Variants of a minibinder against a Providencia helix-turn-helix protein

The target is a DNA-binding helix-turn-helix protein from Providencia.

Target sequence: MHTMIEIDDKNPSSKKGITIYTKAVGYEIYLLRKRRLLSGKELANLLNISQQQVSRYERGICNITIDMLIQVLNVLKMPIQDFLDRAIIRVSIMKFKLNSIGSKDISLLKNNFVK

Starting binder sequence: SREEEAKKELKVIEKLVDELIKAIRAGDPKKARKLLENVLMRAADVTGPENLPTIQRFLKRIIKELKKKTKNPQFKELYDGAKKILKKVEKKMQ

Predicted starting complex, target first:
């Protein structure tokens, strides 16, 4: 059995080190923000970053530093261990979906922000 | 409230689990796969520490039925996938 977090998934997309974990973390931030009834703009203001940067984190198209993640979770009142637990389970489900469609391309795991 | 919305979603998930079990018993692996994907994606959206026991219970029901069909490779695939996810859920409950 490997480490608690499986890091041996290689993503053929390879863009800027974006991985399945990047996608999962972004989606969990999006869900937590929505649960707190905050707009992306409101979260951006609380973090002192642009709304576009919040969107990039949530879509999982750029990496987030540990320091920024901690600030996000403090604002959203989510303990980091609970957040990581959610993200790990989400990665497992995303792997199941990719395997089901016969692809290793994580770009197919788009967050459904479009209404 | 958020708790009420999570309870409503869990009831939806439970009905989808019922439909999934019916598809497994009917021997329809394509329908079962679609339903399992839907159940898992919805469950991920409500996965918090307080809901993990409910999600565990749903997965155990699904796996019990899938185990009966593992001679069919398509059902074996679903069984193996669901078991991997259940292990992750149970590890976080500890």
């Amino acid at each position: 059995m490997h480490t608690m977090i499986e890091i041996d998934d290689k993503n053929p997309s390879s863009k800027k080190g974006i991985t399945i974990y990047t996608k999962a973390v972004g989606y969990e931030i999006y869900l937590l923000r929505k649960r707190r009834l905050l707009s992306g703009k409101e979260l951006a203001n609380l973090l002192n970053i642009s709304q576009q940067q919040v969107s990039r984190y949530e879509r999982g198209i750029c990496n987030i530093t540990i320091d920024m993640l901690i600030q996000v979770l403090n604002v959203l009142k989510m303990p980091i261990q609970d957040f990581l637990d959610r993200a790990i389970i989400r990665v497992s489900i995303m792997k199941f979906k990719l395997n089901s469609i016969g692809s290793k391309d994580i770009s197919l795991l788009k967050n459904n922000f479009v209404k | 409230s958020r708790e009420e919305e999570a309870k409503k979603e869990l009831k939806v998930i439970e009905k989808l689990v019922d439909e999934l079990i019916k598809a497994i018993r009917a021997g329809d692996p394509k329908k079962a796969r679609k339903l399992l994907e839907n159940v898992l994606m919805r469950a991920a959206d409500v996965t918090g520490p307080e809901n993990l026991p409910t999600i565990q219970r749903f997965l155990k029901r699904i796996i019990k039925e899938l185990k009966k069909k593992t001679k069919n490779p398509q059902f074996k695939e679903l069984y193996d996938g669901a078991k991997k996810i259940l292990k992750k859920v149970e590890k976080k409950m500890q």

Every structure and every effect on binding described here is computed, not measured.

The first variant is Leu36Tyr, in binder helix 2, where leucine rests against target Phe96. The substitution is predicted to impair binding severely. No reliable pose emerges; the larger, more polar tyrosine may not fit beside Phe96.

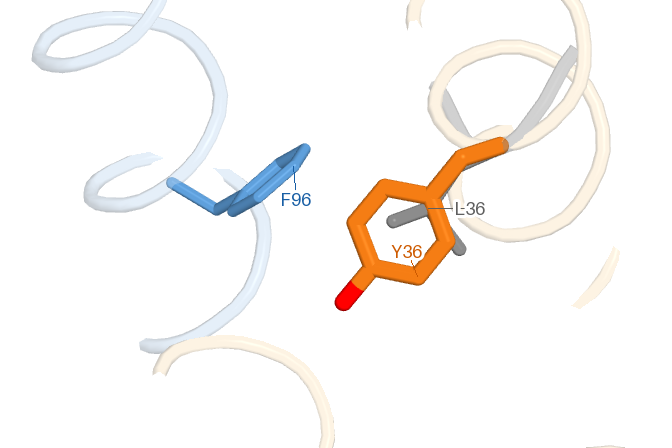
Leu36Tyr overlaid on the earlier pose near target Phe96, with the old side chain gray, the new one orange and target residues blue. These views use one predicted model apiece and draw its polar contacts as dashes; the text goes by what most predictions agree on, which may be fewer bonds.

Ala44Val + Leu52Gln + Ile85Leu spans helices 2, 3 and 4. The Ala44 backbone hydrogen-bonds to target Arg90, Leu52 grazes target Ile89, and Ile85 lies against target Ser92 and Ile93. Together they are predicted to impair binding. The pose is uncertain, and no single substitution can be blamed.

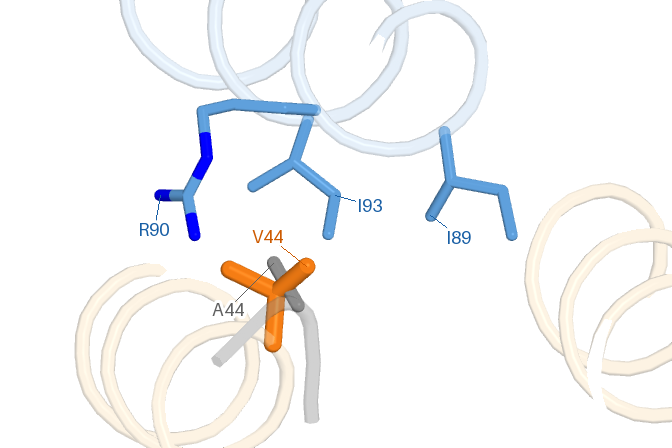
Ala44Val with target Ile89, Arg90 and Ile93.

Leu40Trp replaces a helix 2 leucine nestled against target Ile93 and Phe96. Predicted binding is greatly impaired. The binder has no dependable placement, possibly because the indole is too bulky for this hydrophobic patch.

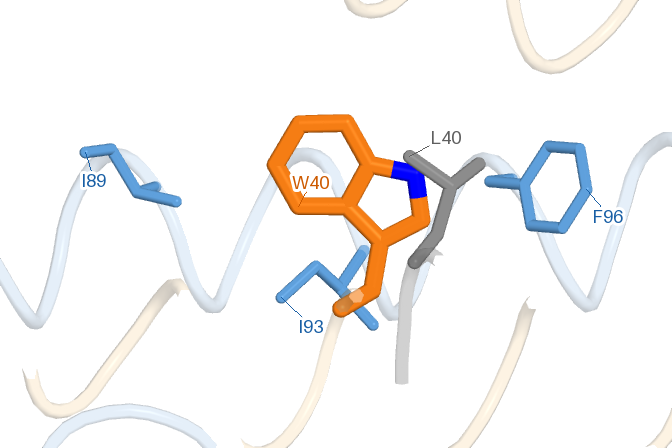
Leu40Trp with target Ile89, Ile93 and Phe96.

Met41Leu alters a helix 2 residue that only brushes target Arg90 and Ile93. Binding is predicted to stay about the same. Leucine skims target Ile93 and Asn112, suggesting that neither side chain contributes much.

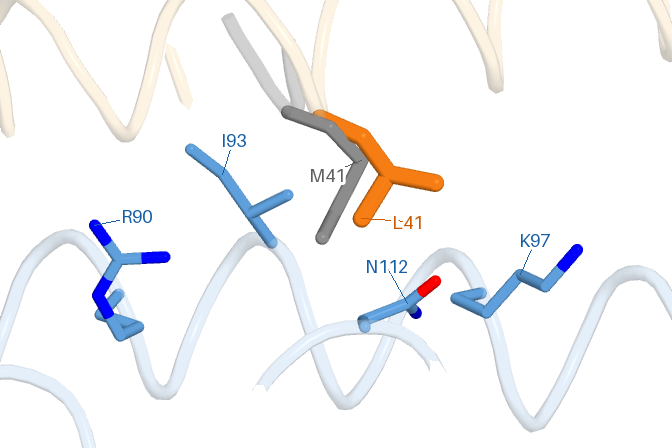
Met41Leu with target Arg90, Ile93, Lys97 and Asn112.

Arg2Val sits in helix 1, where arginine leans on target Arg35 and hydrogen-bonds to its backbone. The variant is predicted to improve binding greatly and becomes the current lead. Valine keeps the packing without the hydrogen bond. Removing a positive charge beside a target arginine probably outweighs that loss.

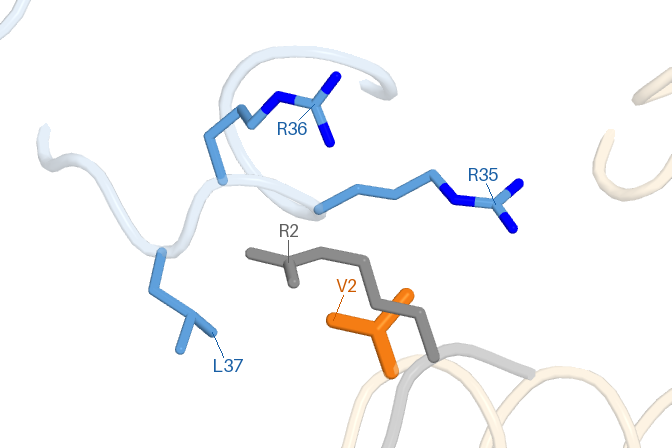
Arg2Val with target Arg35, Arg36 and Leu37.

Lys92Met changes a helix 4 lysine lying against target Asp85 and Ile89. Relative to the current lead, it is predicted to impair binding. Methionine keeps both contacts, while the binder's Thr47 backbone gains a hydrogen bond to target Arg86 and its Val2 leaves target Arg35. Losing the positive charge near Asp85 may be the cost.

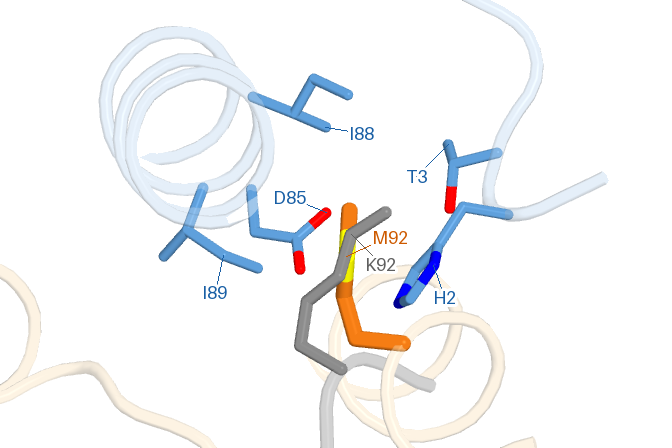
Lys92Met with target Asp85, Ile88 and Ile89.

In Leu36Glu + Gly48Pro + Glu77Arg, the original Leu36 contacts target Phe96, loop residue Gly48 just reaches target Arg86, and Glu77 in helix 4 has no lasting target contact. A large impairment of binding is predicted. No trustworthy pose results. A charge against Phe96 or a stiffened loop could be responsible, but the effects are not separated.

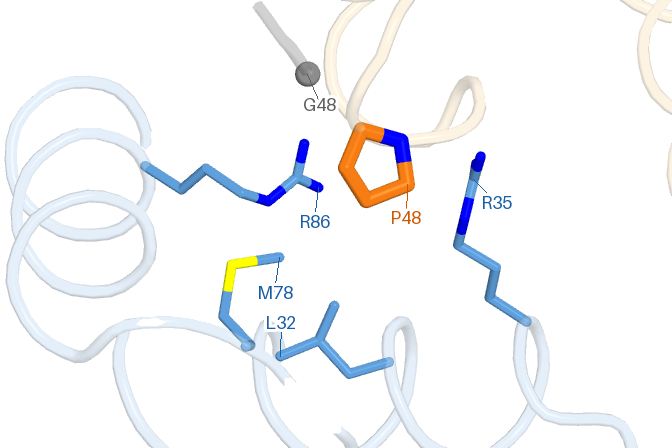
Gly48Pro with target Leu32, Arg35, Met78 and Arg86.

Gly48Glu alone gives a side chain to that loop glycine at the edge of target Arg86. It is predicted to improve binding and joins Val2 in the current lead. The glutamate forms salt bridges with target Arg35 and Arg86, and the binder's Thr47 and Asp45 backbone gain hydrogen bonds to Arg86. A negative charge likely complements this basic patch.

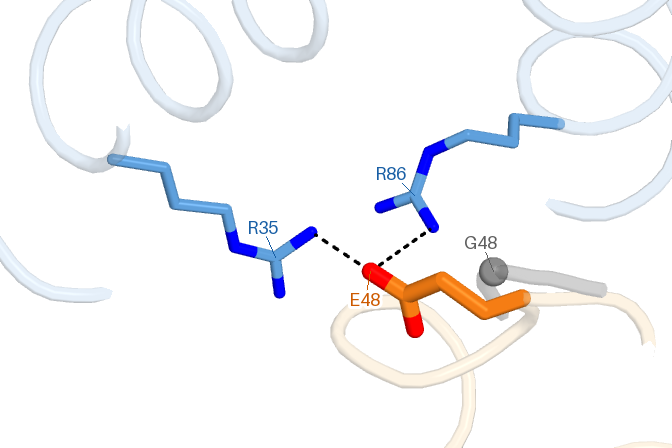
Gly48Glu with target Arg35 and Arg86.

Val46Ser, in the same loop, replaces a valine in faint contact with target Arg35 and Arg86. The prediction is impaired binding. Serine touches the same residues just as lightly, so the contacts do not explain the result.

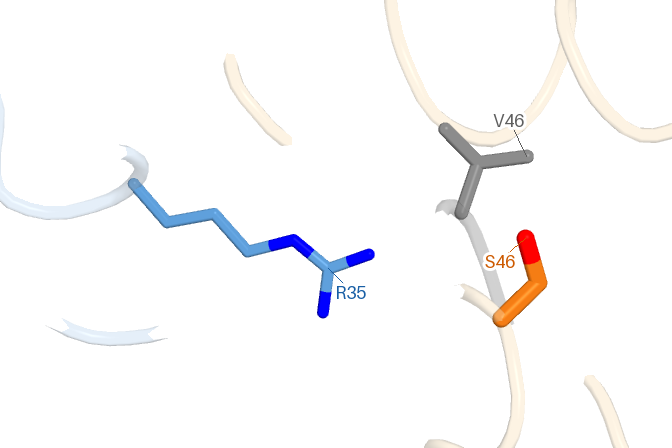
Val46Ser with target Arg35.

Thr47Leu exchanges a loop threonine that hydrogen-bonds to target Arg86 and rests on target Ile89. Predicted binding is essentially unchanged, and the current lead keeps threonine. Leucine holds the Ile89 contact but loses the hydrogen bond. Packing gained elsewhere, including binder Glu48 against target Arg35, may offset this and other lost contacts.

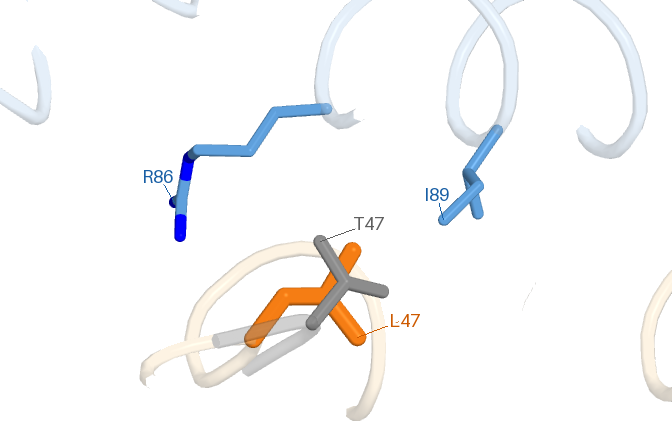
Thr47Leu with target Arg86 and Ile89.

Next is Glu37Tyr + Lys88Tyr + Lys92Ile. Glu37 in helix 2 packs against the target's Phe96 and Lys97, with a salt bridge to Lys97 and a hydrogen bond to Ser100. In helix 4, Lys88 skims target Ile88, Ile89 and Ser92, and Lys92 contacts target Asp85 and Ile89. The set is predicted to impair binding. Tyr37 retains only packing with Lys97, Tyr88 settles against Ile88 and Ser92, and Ile92 keeps the lysine's partners. The lost polar contacts of Glu37 are one plausible cause, though not an isolated one.

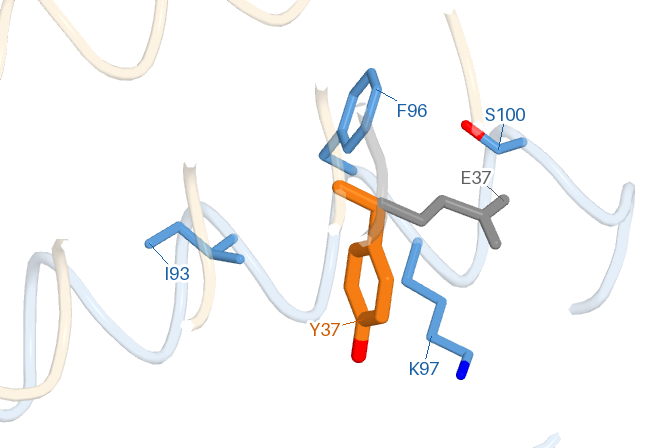
Glu37Tyr with target Ile93, Phe96, Lys97 and Ser100.

Leu36Lys + Glu48Ser + Ile85His changes the leucine on target Phe96, the glutamate bridging target Arg35 and Arg86, and the isoleucine against target Ser92, Ile93 and Phe96. This combination is predicted to impair binding sharply. The complex cannot be modelled with confidence. Polar groups on the hydrophobic face and removal of the loop's charge could each contribute.

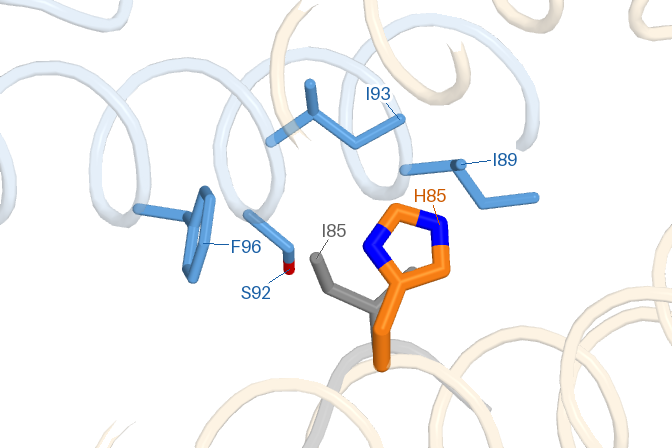
Ile85His overlaid on the earlier pose, with target Ile89, Ser92, Ile93 and Phe96.

Thr47Leu + Leu78Met + Gly81Phe involves the threonine at target Arg86 and Ile89, plus two helix 4 residues: Leu78 rests on target Phe96, and Gly81 hardly reaches it. Binding is predicted to improve, and all three substitutions enter the current lead. Leu47 packs against Arg86 and Ile89, Met78 only grazes Phe96, and Phe81 covers target Ser92, Ile93 and Phe96. Since Thr47Leu alone is neutral, the new ring filling space over a largely hydrophobic surface is a reasonable explanation, but no variant tests it separately.

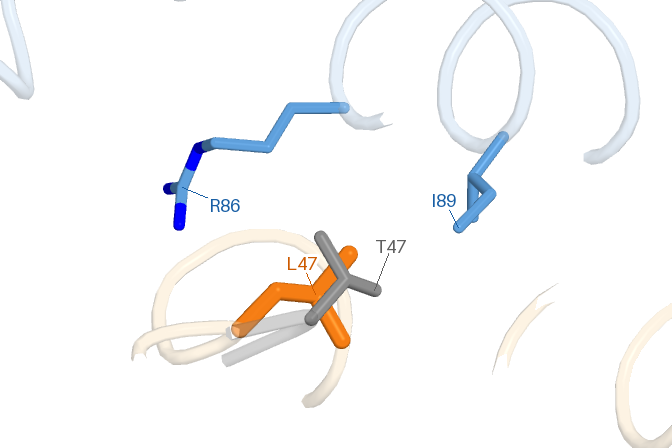
Thr47Leu with target Arg86 and Ile89.

Asp45Ser + Leu47Trp + Phe81Trp follows. Asp45 in helix 2 contacts the target's Tyr27 and Leu31, hydrogen-bonding to Tyr27 and forming a salt bridge with Arg90. Leu47 lies on target Arg86 and Ile89, and Phe81 on target Ser92, Ile93 and Phe96. Severely impaired binding is predicted. With no credible pose, the lost salt bridge and crowding by either tryptophan all remain possible causes.

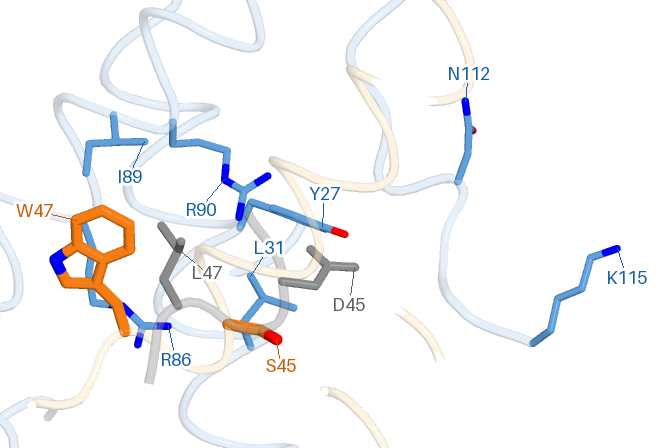
Asp45Ser + Leu47Trp with target Tyr27, Leu31, Arg86, Ile89 and Arg90.

Ala44Glu changes the helix 2 alanine whose backbone bonds to target Arg90. It is predicted to impair binding. Glutamate packs against the target's Ile89 and Arg90, and its backbone bond shifts to Arg86, but its charge lands near target Glu28. Binder Leu47 also loses its packing, so both repulsion and crowding may be involved.

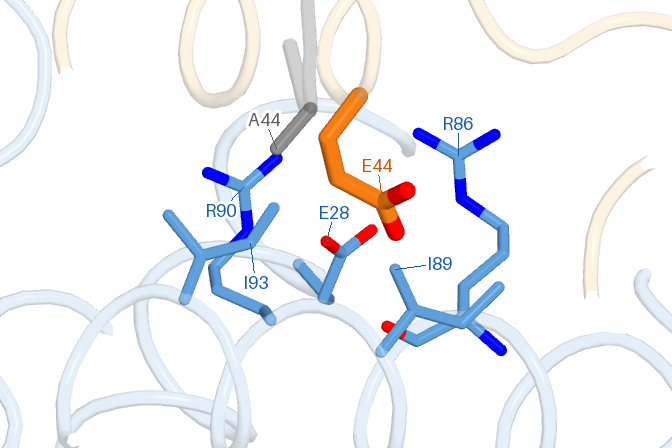
Ala44Glu with target Glu28, Arg86, Ile89 and Arg90.

Lys92Met is now made in a lead where the lysine only brushes target Asp82, Asp85, Arg86 and Ile89. No appreciable change in binding is predicted, and lysine stays. Methionine rests against Asp85. The contrast with the earlier result may reflect a lysine that is less engaged in this background.

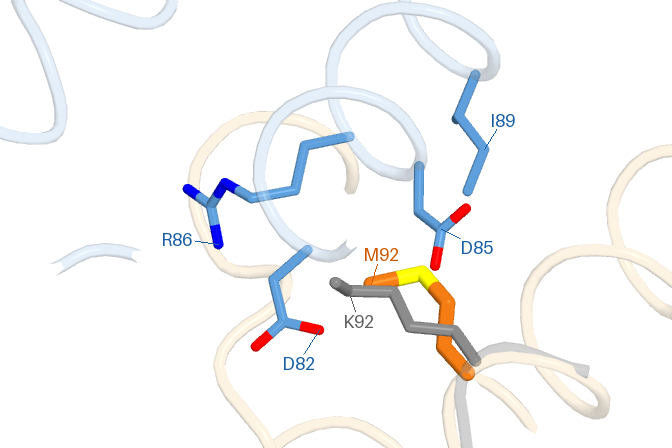
Lys92Met with target Asp82, Asp85, Arg86 and Ile89.

Arg33Val replaces a helix 2 arginine that lies along target Phe96 and Ser100 and hydrogen-bonds to the Phe96 backbone. Predicted binding holds roughly level, and the substitution is not kept. Valine still contacts Phe96, and binder Glu77 gains a hydrogen bond to target Asn99, which may compensate for the one lost.

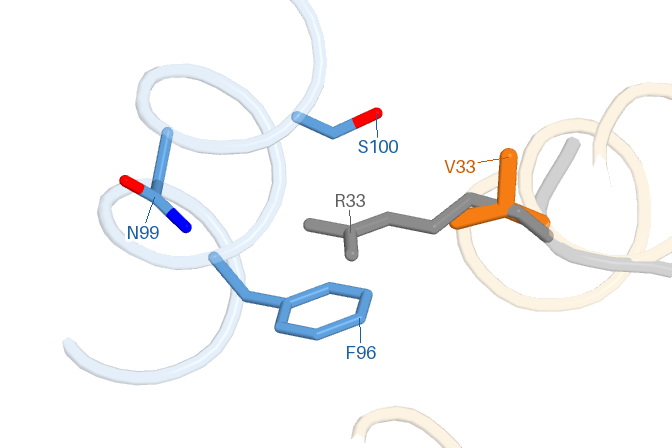
Arg33Val with target Phe96, Asn99 and Ser100.

In Glu9Arg + Leu47Phe + Lys84Arg, Glu9 in helix 1 has no persistent target contact, Leu47 sits on target Arg86 and Ile89, and Lys84 in helix 4 grazes target Glu6 and Ser92. The variant is predicted to leave binding much as it is and is not carried forward. Neither new arginine steadily engages the target. Phe47 keeps the leucine's partners and adds a backbone hydrogen bond to Arg86, while binder Lys92 gains salt bridges to target Asp82 and Asp85. The added contacts bring no evident net benefit.

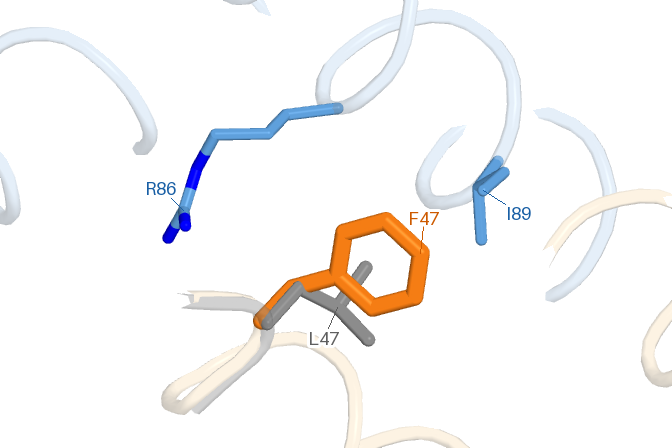
Leu47Phe with target Arg86 and Ile89.

The best design overall carries Arg2Val + Thr47Leu + Gly48Glu + Leu78Met + Gly81Phe. Its interface is modelled with confidence, and the substitutions together are predicted to improve binding greatly over the start.

Final binder sequence: SVEEEAKKELKVIEKLVDELIKAIRAGDPKKARKLLENVLMRAADVLEPENLPTIQRFLKRIIKELKKKTKNPQFKEMYDFAKKILKKVEKKMQ

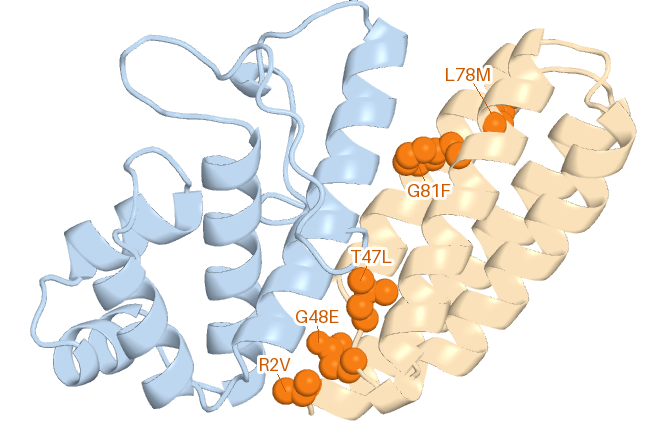
The final complex, with the target pale blue, the binder pale orange and side chains that differ from the start as orange spheres.

The predictions favor a fitted hydrophobic surface against target Ile89, Ile93 and Phe96, supplied by binder Leu36, Leu40, Leu47 and Phe81, although the support for Phe81 comes from a combined variant. Around target Arg35, Arg86 and Arg90, they favor a neutral Val2 and an acidic Glu48 on the binder, and probably the retention of Asp45. Binder Glu37, beside target Lys97 and Ser100, also appears worth keeping. Binder positions 33 and 41 tolerate the replacements tried, position 47 accommodates threonine, leucine or phenylalanine, and the value of Lys92 depends on the background.

On the binder, the predictions disfavor large aromatics at 36 and 40, arginine at 2, glutamate in place of the small Ala44, and serine at 46. With less certainty, because these appear only in combinations, they also argue against a charge at 36, histidine at 85 and tryptophan at 47 or 81.